Mutating a minibinder against the transcriptional activator HlyU

The target was the transcriptional activator HlyU from Polymorphum gilvum.

Target sequence: MGKIFGSLFKGDTKGDREPETVEVEYNGYRIVAAPRQANGQWQVAGRIVLETEGTLRQHEFVRADHLSSREDAADFTVRKAKLMIDQQGERIFG

Starting binder sequence: GRVYMYFKLRFIGENLAVIYVDIYDEERGRVLRYRLRVRAPREEILRRYLRTIRRAIRLYRELYQ

The predicted pose of the binder on its target:
Amino acid sequence: MGKIFGSLFKGDTKGDREPETVEVEYNGYRIVAAPRQANGQWQVAGRIVLETEGTLRQHEFVRADHLSSREDAADFTVRKAKLMIDQQGERIFG
Amino acid sequence: GRVYMYFKLRFIGENLAVIYVDIYDEERGRVLRYRLRVRAPREEILRRYLRTIRRAIRLYRELYQ
């Protein structure tokens, strides 16, 4: 059976409420796109996650970019996260 | 390395479905995961399913070309 159980059995989650996500593994980082709906558009937003030796670090980011499609905003989010990783590496975690 | 795709369309209501697209890289494991819930007429759901597959391939190429 596919991966439909997430945090499952938590009392809500029917198939129709499954999270809408785009997740990418890039150079050891995990990028999670989470566009935010605002005024009929989708704001570019997401997080970059790195797990090293049991320690989880993450960086949330929100950009001013808005797109009319959630999918376009998610893809844009991944592209921006890739640039951040390429330019900063682990320094994104501060 | 070799690249594999997994894609599935699961209807959870008459006009509601979940689209799954995963891309696996033999050396890296799962490198991309799309999970989209779509509410639309069935014909539109099918079009978005195909579009999501194409989007995943394009994004993978941009990241790892």
């Amino acid at each position: 059976m596919g991966k439909i159980f997430g945090s499952l059995f938590k009392g809500d989650t029917k198939g129709d409420r499954e999270p809408e996500t785009v997740e990418v593994e890039y150079n050891g980082y995990r990028i999670v796109a989470a566009p935010r709906q605002a005024n009929g558009q989708w704001q570019v937003a997401g997080r970059i996650v790195l797990e090293t030796e049991g320690t989880l670090r993450q960086h949330e980011f929100v950009r001013a970019d808005h797109l009319s499609s959630r999918e376009d905003a998610a893809d844009f989010t991944v592209r921006k996260a890739k640039l951040m990783i390429d330019q900063q590496g682990e320094r994104i975690f501060g | 390395g070799r690249v594999y795709m997994y894609f599935k369309l699961r209807f959870i209501g008459e006009n509601l479905a979940v689209i799954y697209v995963d891309i696996y890289d033999e050396e890296r494991g799962r490198v991309l995961r799309y999970r989209l819930r779509v509410r639309a007429p069935r014909e539109e759901i099918l079009r978005r399913y195909l579009r999501t597959i194409r989007r995943a391939i394009r994004l993978y190429r941009e990241l790892y070309q």

Every structure and binding outcome here came from computation, and nothing was measured.

1. The first step was Y34F/E62P. Binder Tyr34, on the third strand, lay against target Val22 and hydrogen-bonded to target Asp75, while Glu62, in the binder's helix, formed a salt bridge with target Arg79. The pair was predicted to be strongly deleterious, and the starting design remained the incumbent. No reliable binding pose emerged. Phenylalanine lacks the hydrogen-bonding hydroxyl, and proline removes a charge and disrupts helices, so either mutation could have been responsible.

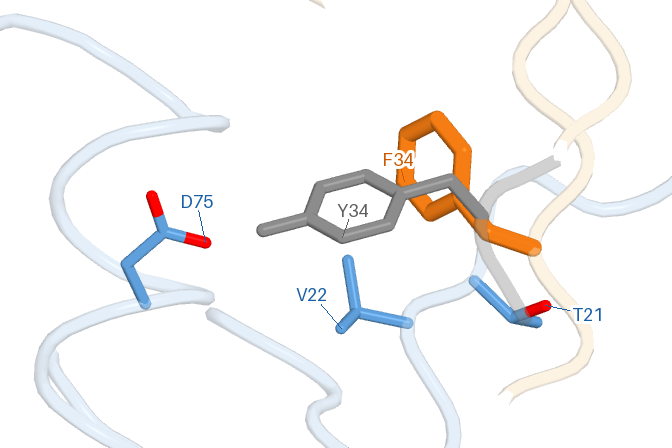
Y34F on the earlier pose near target Thr21, Val22 and Asp75, with the old side chain gray, the new one orange and target residues blue. The close-ups each come from a single predicted structure, whose polar contacts are dashed; the text follows the consensus of the predictions, so the two can differ.

2. R55N/L59F altered the binder's helix, where Arg55 rested on target Glu71 and paired with Asp72 and Asp75, and binder Leu59 touched target Val78. The variant ranked far lower and was dropped. It could not be placed on the target with confidence. Short, neutral asparagine probably served the acidic patch poorly, and phenylalanine may have been too bulky, but their effects were not separated.

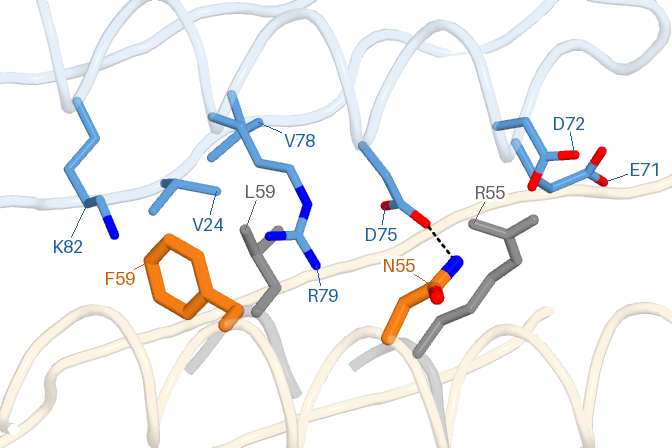
R55N/L59F with target Val24, Glu71, Asp72, Asp75, Val78, Arg79 and Lys82.

3. L16S replaced a leucine on the binder's second strand that had no consistent contact with the target. The mutation was predicted to be neutral and was not retained. Serine made no lasting contact either, suggesting that this position mattered little to the interface.

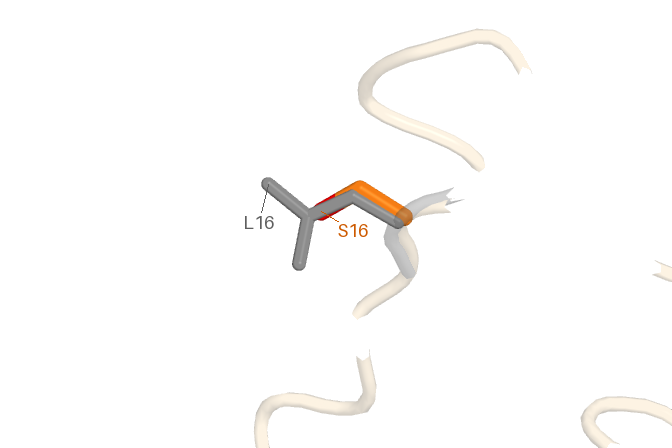
L16S, with no target residue near enough to be drawn.

4. In I12D/R37Q, binder Ile12, on the first strand, had only grazed target Asp16. Binder Arg37, on the third strand, had hydrogen-bonded to the backbone of Asp16 and held target Glu20 through packing and its own backbone. The result was computed to be about neutral, so the incumbent stayed. In a shifted pose, binder Asp12 had no stable partner, and Gln37 brushed target Glu18, Pro19 and Glu20. Binder Arg58 moved away from the similarly charged target Arg79, perhaps offsetting the lost bonds.

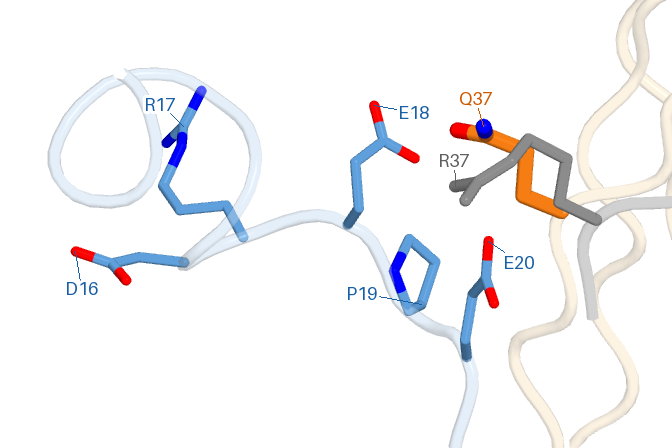
R37Q beside the target stretch from Asp16 to Glu20.

5. L32R/R35H changed the binder's third strand, where Leu32 contacted target Val24 and Arg35 paired backbone to backbone with target Thr21. The variant was far inferior by the score and was discarded. No dependable pose was found. Placing a charge against a hydrophobic valine was a plausible cause, although the histidine could also have contributed.

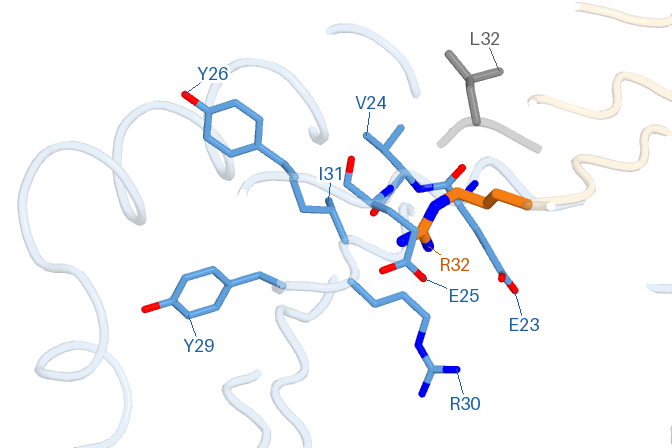
L32R on the earlier pose, with target residues including Glu23, Val24, Glu25 and Tyr26.

6. Next came R33E/E62P. Binder Arg33 engaged target Glu23 through backbone pairing, packing and a salt bridge, and binder Glu62 bridged to target Arg79. The combination was computed to be unfavorable and was not kept. The binder adopted a different pose, with Glu33 bonding to the backbones of target Leu56 and Gln58 and forming a salt bridge with target Arg57. Binder Pro62 had no steady partner. Repulsion from Glu23, a distorted helix, or both may have disfavored the original site.

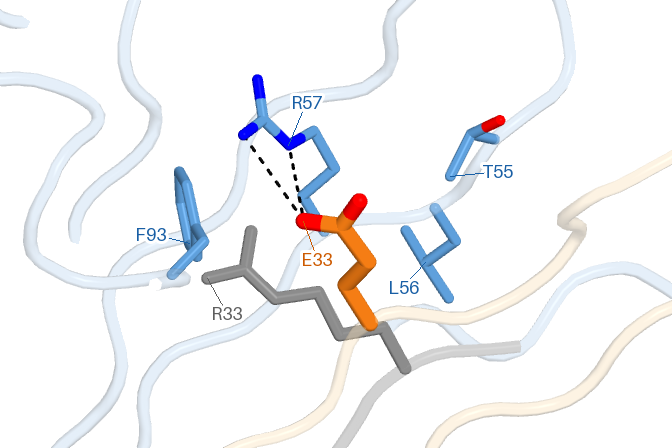
R33E in the new pose, near target Thr55, Leu56, Arg57 and Phe93.

7. R55K/L63K replaced binder Arg55, which met target Glu71, Asp72 and Asp75, and binder Leu63, which nestled against target Val24, Val78 and Lys82. The variant was expected to be a much weaker binder and was set aside. Its pose was too uncertain to interpret. Lysine keeps arginine's charge but offers fewer hydrogen bonds, and at position 63 it would bring a charge beside the valines and Lys82. Either could have been costly.

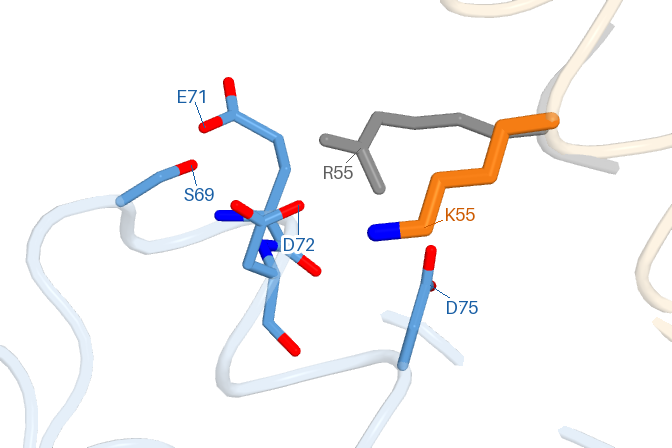
R55K on the earlier pose, with target Ser69, Glu71, Asp72 and Asp75.

8. I12V shortened binder Ile12, which made only glancing contact with target Asp16. It ranked about level with the incumbent, which was retained. Valine had no persistent target contact, so the original touch was probably worth little.

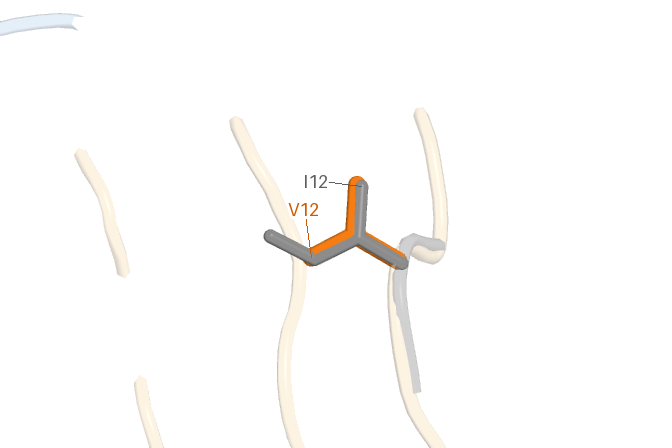
I12V, with no target residue within drawing distance.

9. R33Q changed only binder Arg33, the partner of target Glu23. The mutation was predicted to be deleterious and was rejected. Glutamine preserved the backbone pairing but lost the packing and salt bridge, and binder Arg37 lost its hydrogen bonds to target Asp16 and Glu20. A long, positive side chain apparently added something that strand pairing alone did not supply, consistent with step 6.

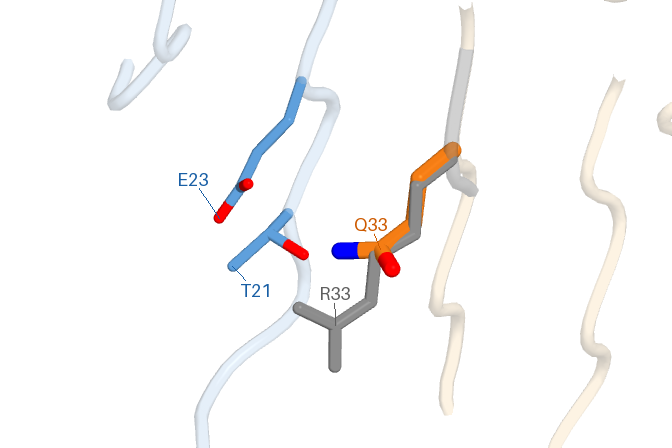
R33Q alongside target Thr21 and Glu23.

10. I12L/V31S altered binder Ile12, at the fringe of target Asp16, and binder Val31, whose backbone paired with target Glu25. The variant ranked higher and became the incumbent. Binder Leu12 made no regular contact, whereas Ser31 kept the pairing and added packing and a further hydrogen bond to Glu25. As the pose shifted, binder Arg35 bridged to target Glu18, Arg55 bonded to the backbone of target Glu71, and Leu59 reached target Arg79 while binder Arg58 left it. A small hydroxyl suits a neighboring carboxylate, making serine the likelier contributor, though it was not tested alone.

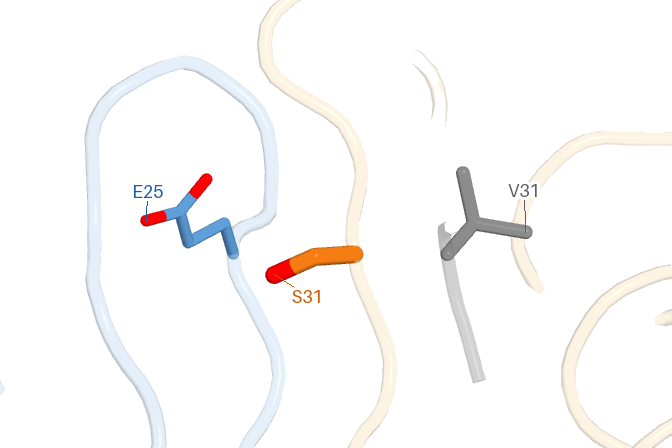
V31S next to target Glu25.

11. In R30I/Y64N, binder Arg30 had scarcely reached target Glu25, and binder Tyr64 had bonded to the backbone of Glu25 and leaned on target Tyr26. The pair was computed to be favorable, and both mutations were carried forward. Binder Ile30 still only skimmed Glu25, and Asn64 had no sustained contact. The pose shifted so that binder Leu63 met target Tyr26, while binder Leu32 and Leu63 left target Val24 and Leu59 left target Arg79. These contacts did not readily explain the gain.

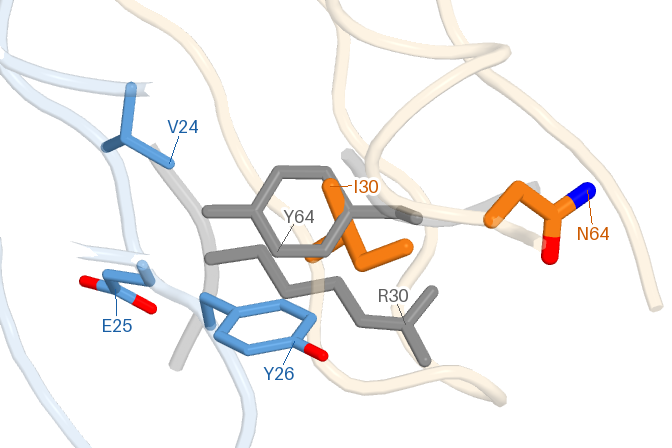
R30I/Y64N with target Val24, Glu25 and Tyr26.

12. R10E reversed the charge of binder Arg10, a first-strand residue with no stable target contact. The variant was inferior by the score and was dropped. Glutamate also stayed clear of the target, although the pose moved. Direct contacts offered no explanation, but weaker long-range attraction to the acidic site was one possibility.

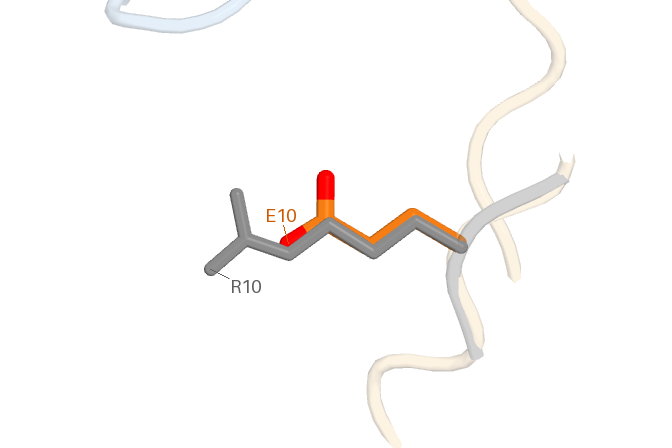
R10E, with no target residue close enough to show.

13. R37E reversed the charge of binder Arg37, which by then hydrogen-bonded to the backbone of target Glu18. The mutation was predicted to be strongly beneficial and joined the incumbent. Glu37 itself only brushed target Arg17 and Glu18, but the pose shifted. Binder Gly29 gained backbone pairing with target Asn27, Leu36 moved from target Glu71 to Glu20, and binder Arg51 bridged to target Glu71, while Arg55 lost its bridge to target Asp72. The benefit probably came from this repositioning and the extended strand pairing. Removing arginine seemed insufficient, since the glutamine variant in step 4 had been neutral, albeit in another background.

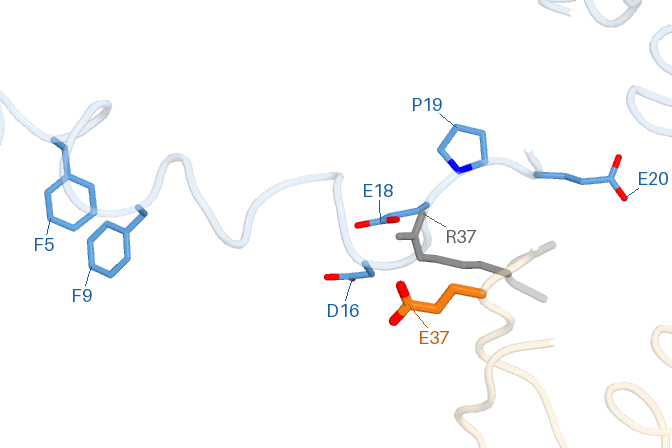
R37E with target Phe5, Phe9, Asp16, Glu18, Pro19 and Glu20.

14. I30Y put an aromatic ring in place of binder Ile30, which lightly touched target Glu25 and Tyr26. It ranked far lower and was not adopted. Tyr30 packed against target Tyr26, and binder Leu32 and Leu63 gained hydrophobic contacts. However, binder Gly29 lost its pairing with target Asn27, Ser31 its side-chain bond to target Glu25, and Arg51 its bridge to target Asp72. Accommodating the ring may have cost polar interactions worth more than the added packing.

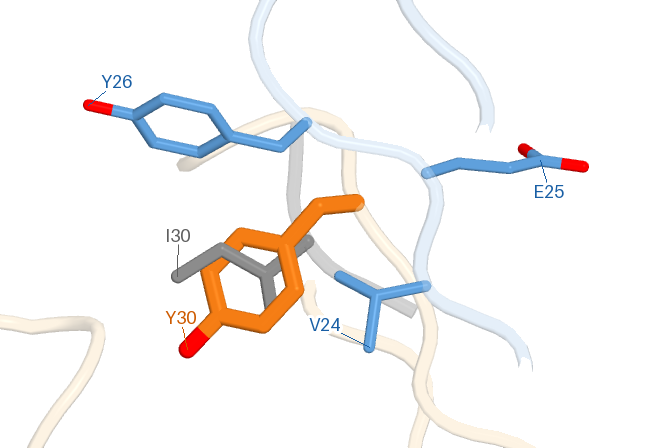
I30Y near target Val24, Glu25 and Tyr26.

15. E37D shortened binder Glu37, which lay at the edge of target Arg17 and Glu18. The mutation was computed to be highly unfavorable, and glutamate stayed. Asp37 packed against target Arg17 and formed a salt bridge with it, but binder Ser31 lost its side-chain bond to target Glu25 and Arg51 its bridge to target Asp72. Negative charge alone was evidently not enough, and the shorter side chain may have engaged the loop at the expense of contacts elsewhere.

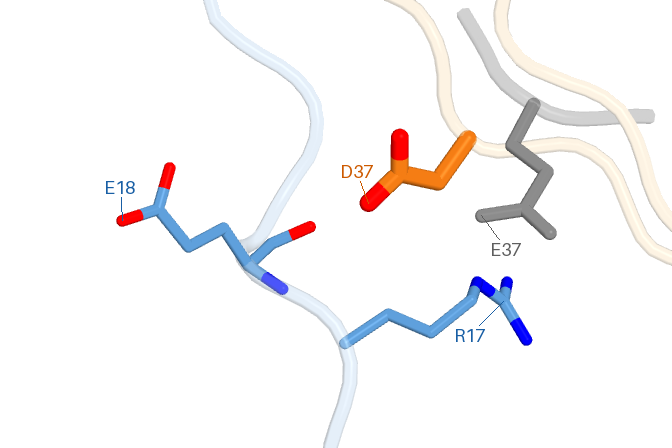
E37D beside target Arg17 and Glu18.

16. S31P/L63F replaced binder Ser31, bonded through backbone and side chain to target Glu25, and binder Leu63, seated on target Tyr26 and Lys82. The variant was expected to bind much more weakly and was discarded. Pro31 kept a backbone bond but had no hydroxyl, while Phe63 additionally reached target Val24 and Val78. The pose shifted, breaking the links from binder Gly29, Arg51 and Arg55 to target Asn27, Asp72 and Glu20, respectively. Proline may have strained the strand, or the larger ring may have displaced the helix.

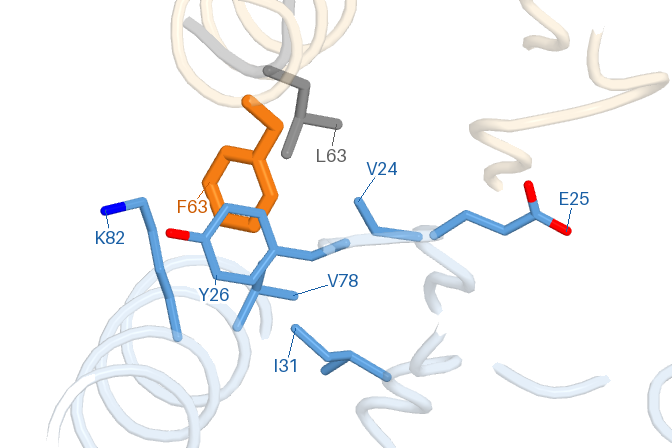
L63F among target Val24, Glu25, Tyr26, Ile31, Val78 and Lys82.

17. L36F enlarged binder Leu36, a third-strand residue resting on target Glu20. It was predicted to be strongly deleterious, leaving the incumbent in place. Phenylalanine contacted the same residue, but binder Arg51 lost its bridges to target Glu71 and Asp72, and binder Ser31 its side-chain bond to target Glu25. The extra bulk probably disturbed the fit without finding a new partner.

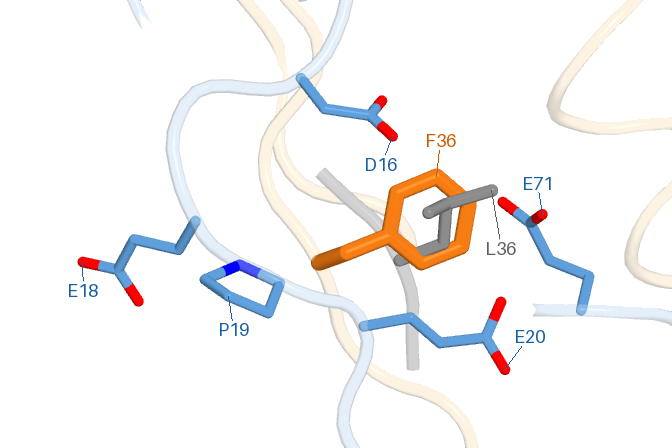
L36F with target Asp16, Glu18, Pro19, Glu20 and Glu71.

18. R48H/E62Y changed binder helix residues that formed salt bridges, Arg48 with target Glu71 and Glu62 with target Arg79. The variant was far inferior by the score and was rejected. His48 hardly reached Glu71, and Tyr62 lay against target Arg79 and Lys82 without a complementary charge. In the shifted pose, binder Gly29, Ser31 and Arg51 also lost polar contacts. Lost charge pairing was a likely cause, though neither mutation was isolated.

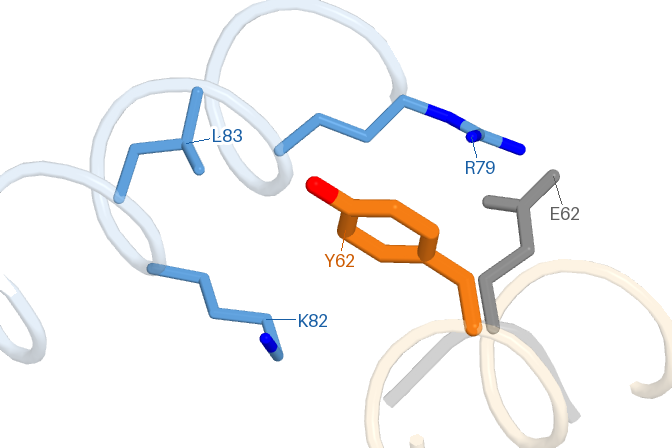
E62Y near target Arg79, Lys82 and Leu83.

19. R51F/E62M replaced binder Arg51, bridged to target Glu71 and Asp72, and binder Glu62, packed and paired with target Arg79. The variant ranked far lower and was not kept. Phe51 only grazed Glu71, while Met62 settled against target Val78, Arg79 and Lys82. The pose moved, and binder Arg58 gained a bridge to target Asp75, but Arg55 lost its bridge to target Glu71 and Ser31 its side-chain bond to target Glu25. For this pair, hydrophobic packing appeared to be a poor substitute for matched charges.

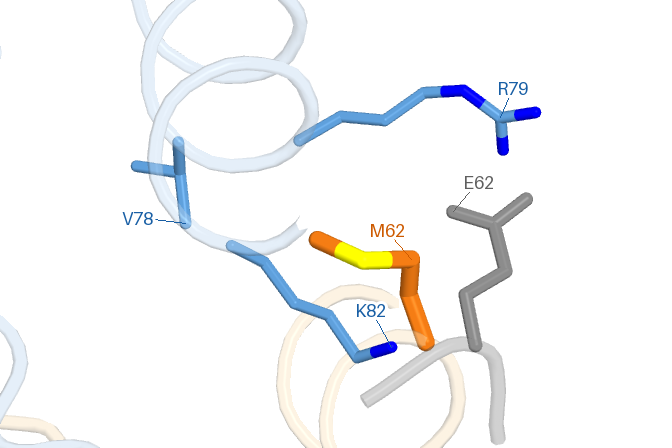
E62M with target Val78, Arg79 and Lys82.

The best design overall was the incumbent from step 13, which carried I12L/R30I/V31S/R37E/Y64N. It ranked far higher than the start, and its interface was predicted with confidence.

Final binder sequence: GRVYMYFKLRFLGENLAVIYVDIYDEERGISLRYRLEVRAPREEILRRYLRTIRRAIRLYRELNQ

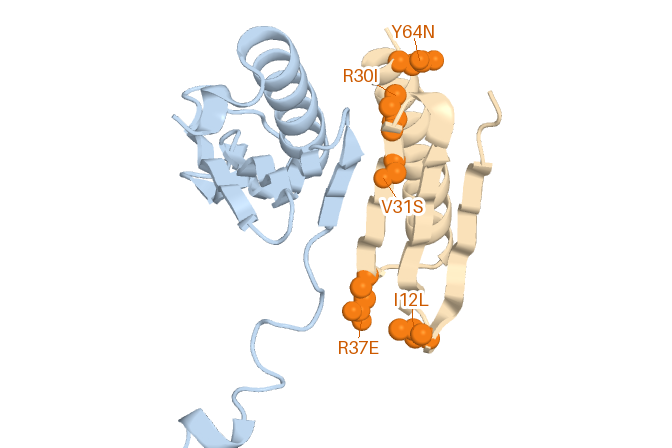
The final complex, with the target pale blue, the binder pale orange and the side chains that differ from the start as orange spheres.

The predictions favored a binder that paired a strand with the target's Thr21 to Asn27 segment, using the backbones of binder Gly29, Ser31, Arg33 and Arg35. Along this strand they favored a small hydroxyl at position 31 for target Glu25, and leucine over phenylalanine at 36. Glutamate was clearly preferred to arginine or aspartate at 37, despite making little direct contact. Arginine outranked glutamine at 33, although its salt bridge was absent from the final model. Binder Tyr34 linked target Val22 and Asp75, a role suited to a ring bearing a hydroxyl.

On the binder's helix, the predictions favored complementary charges: arginines at 48, 51 and 55 for the target's Glu71, Asp72 and Asp75 patch, and glutamate at 62 for target Arg79. Binder Leu59 and Leu63 supplied moderately sized hydrophobic groups against target Val78, Tyr26 and Lys82. These helix preferences rested on paired mutations and were less certain individually.

The predictions disfavored variants with proline in the interface strand or helix, charges in place of binder Leu32 or Leu63, or new aromatic bulk at the interface. Extra local contact was a poor guide. Every variant of the final design lost the bond from the Ser31 side chain to target Glu25 and some of binder Arg51's salt bridging, and every one ranked far lower, suggesting that the strand and helix needed to keep their polar contacts together.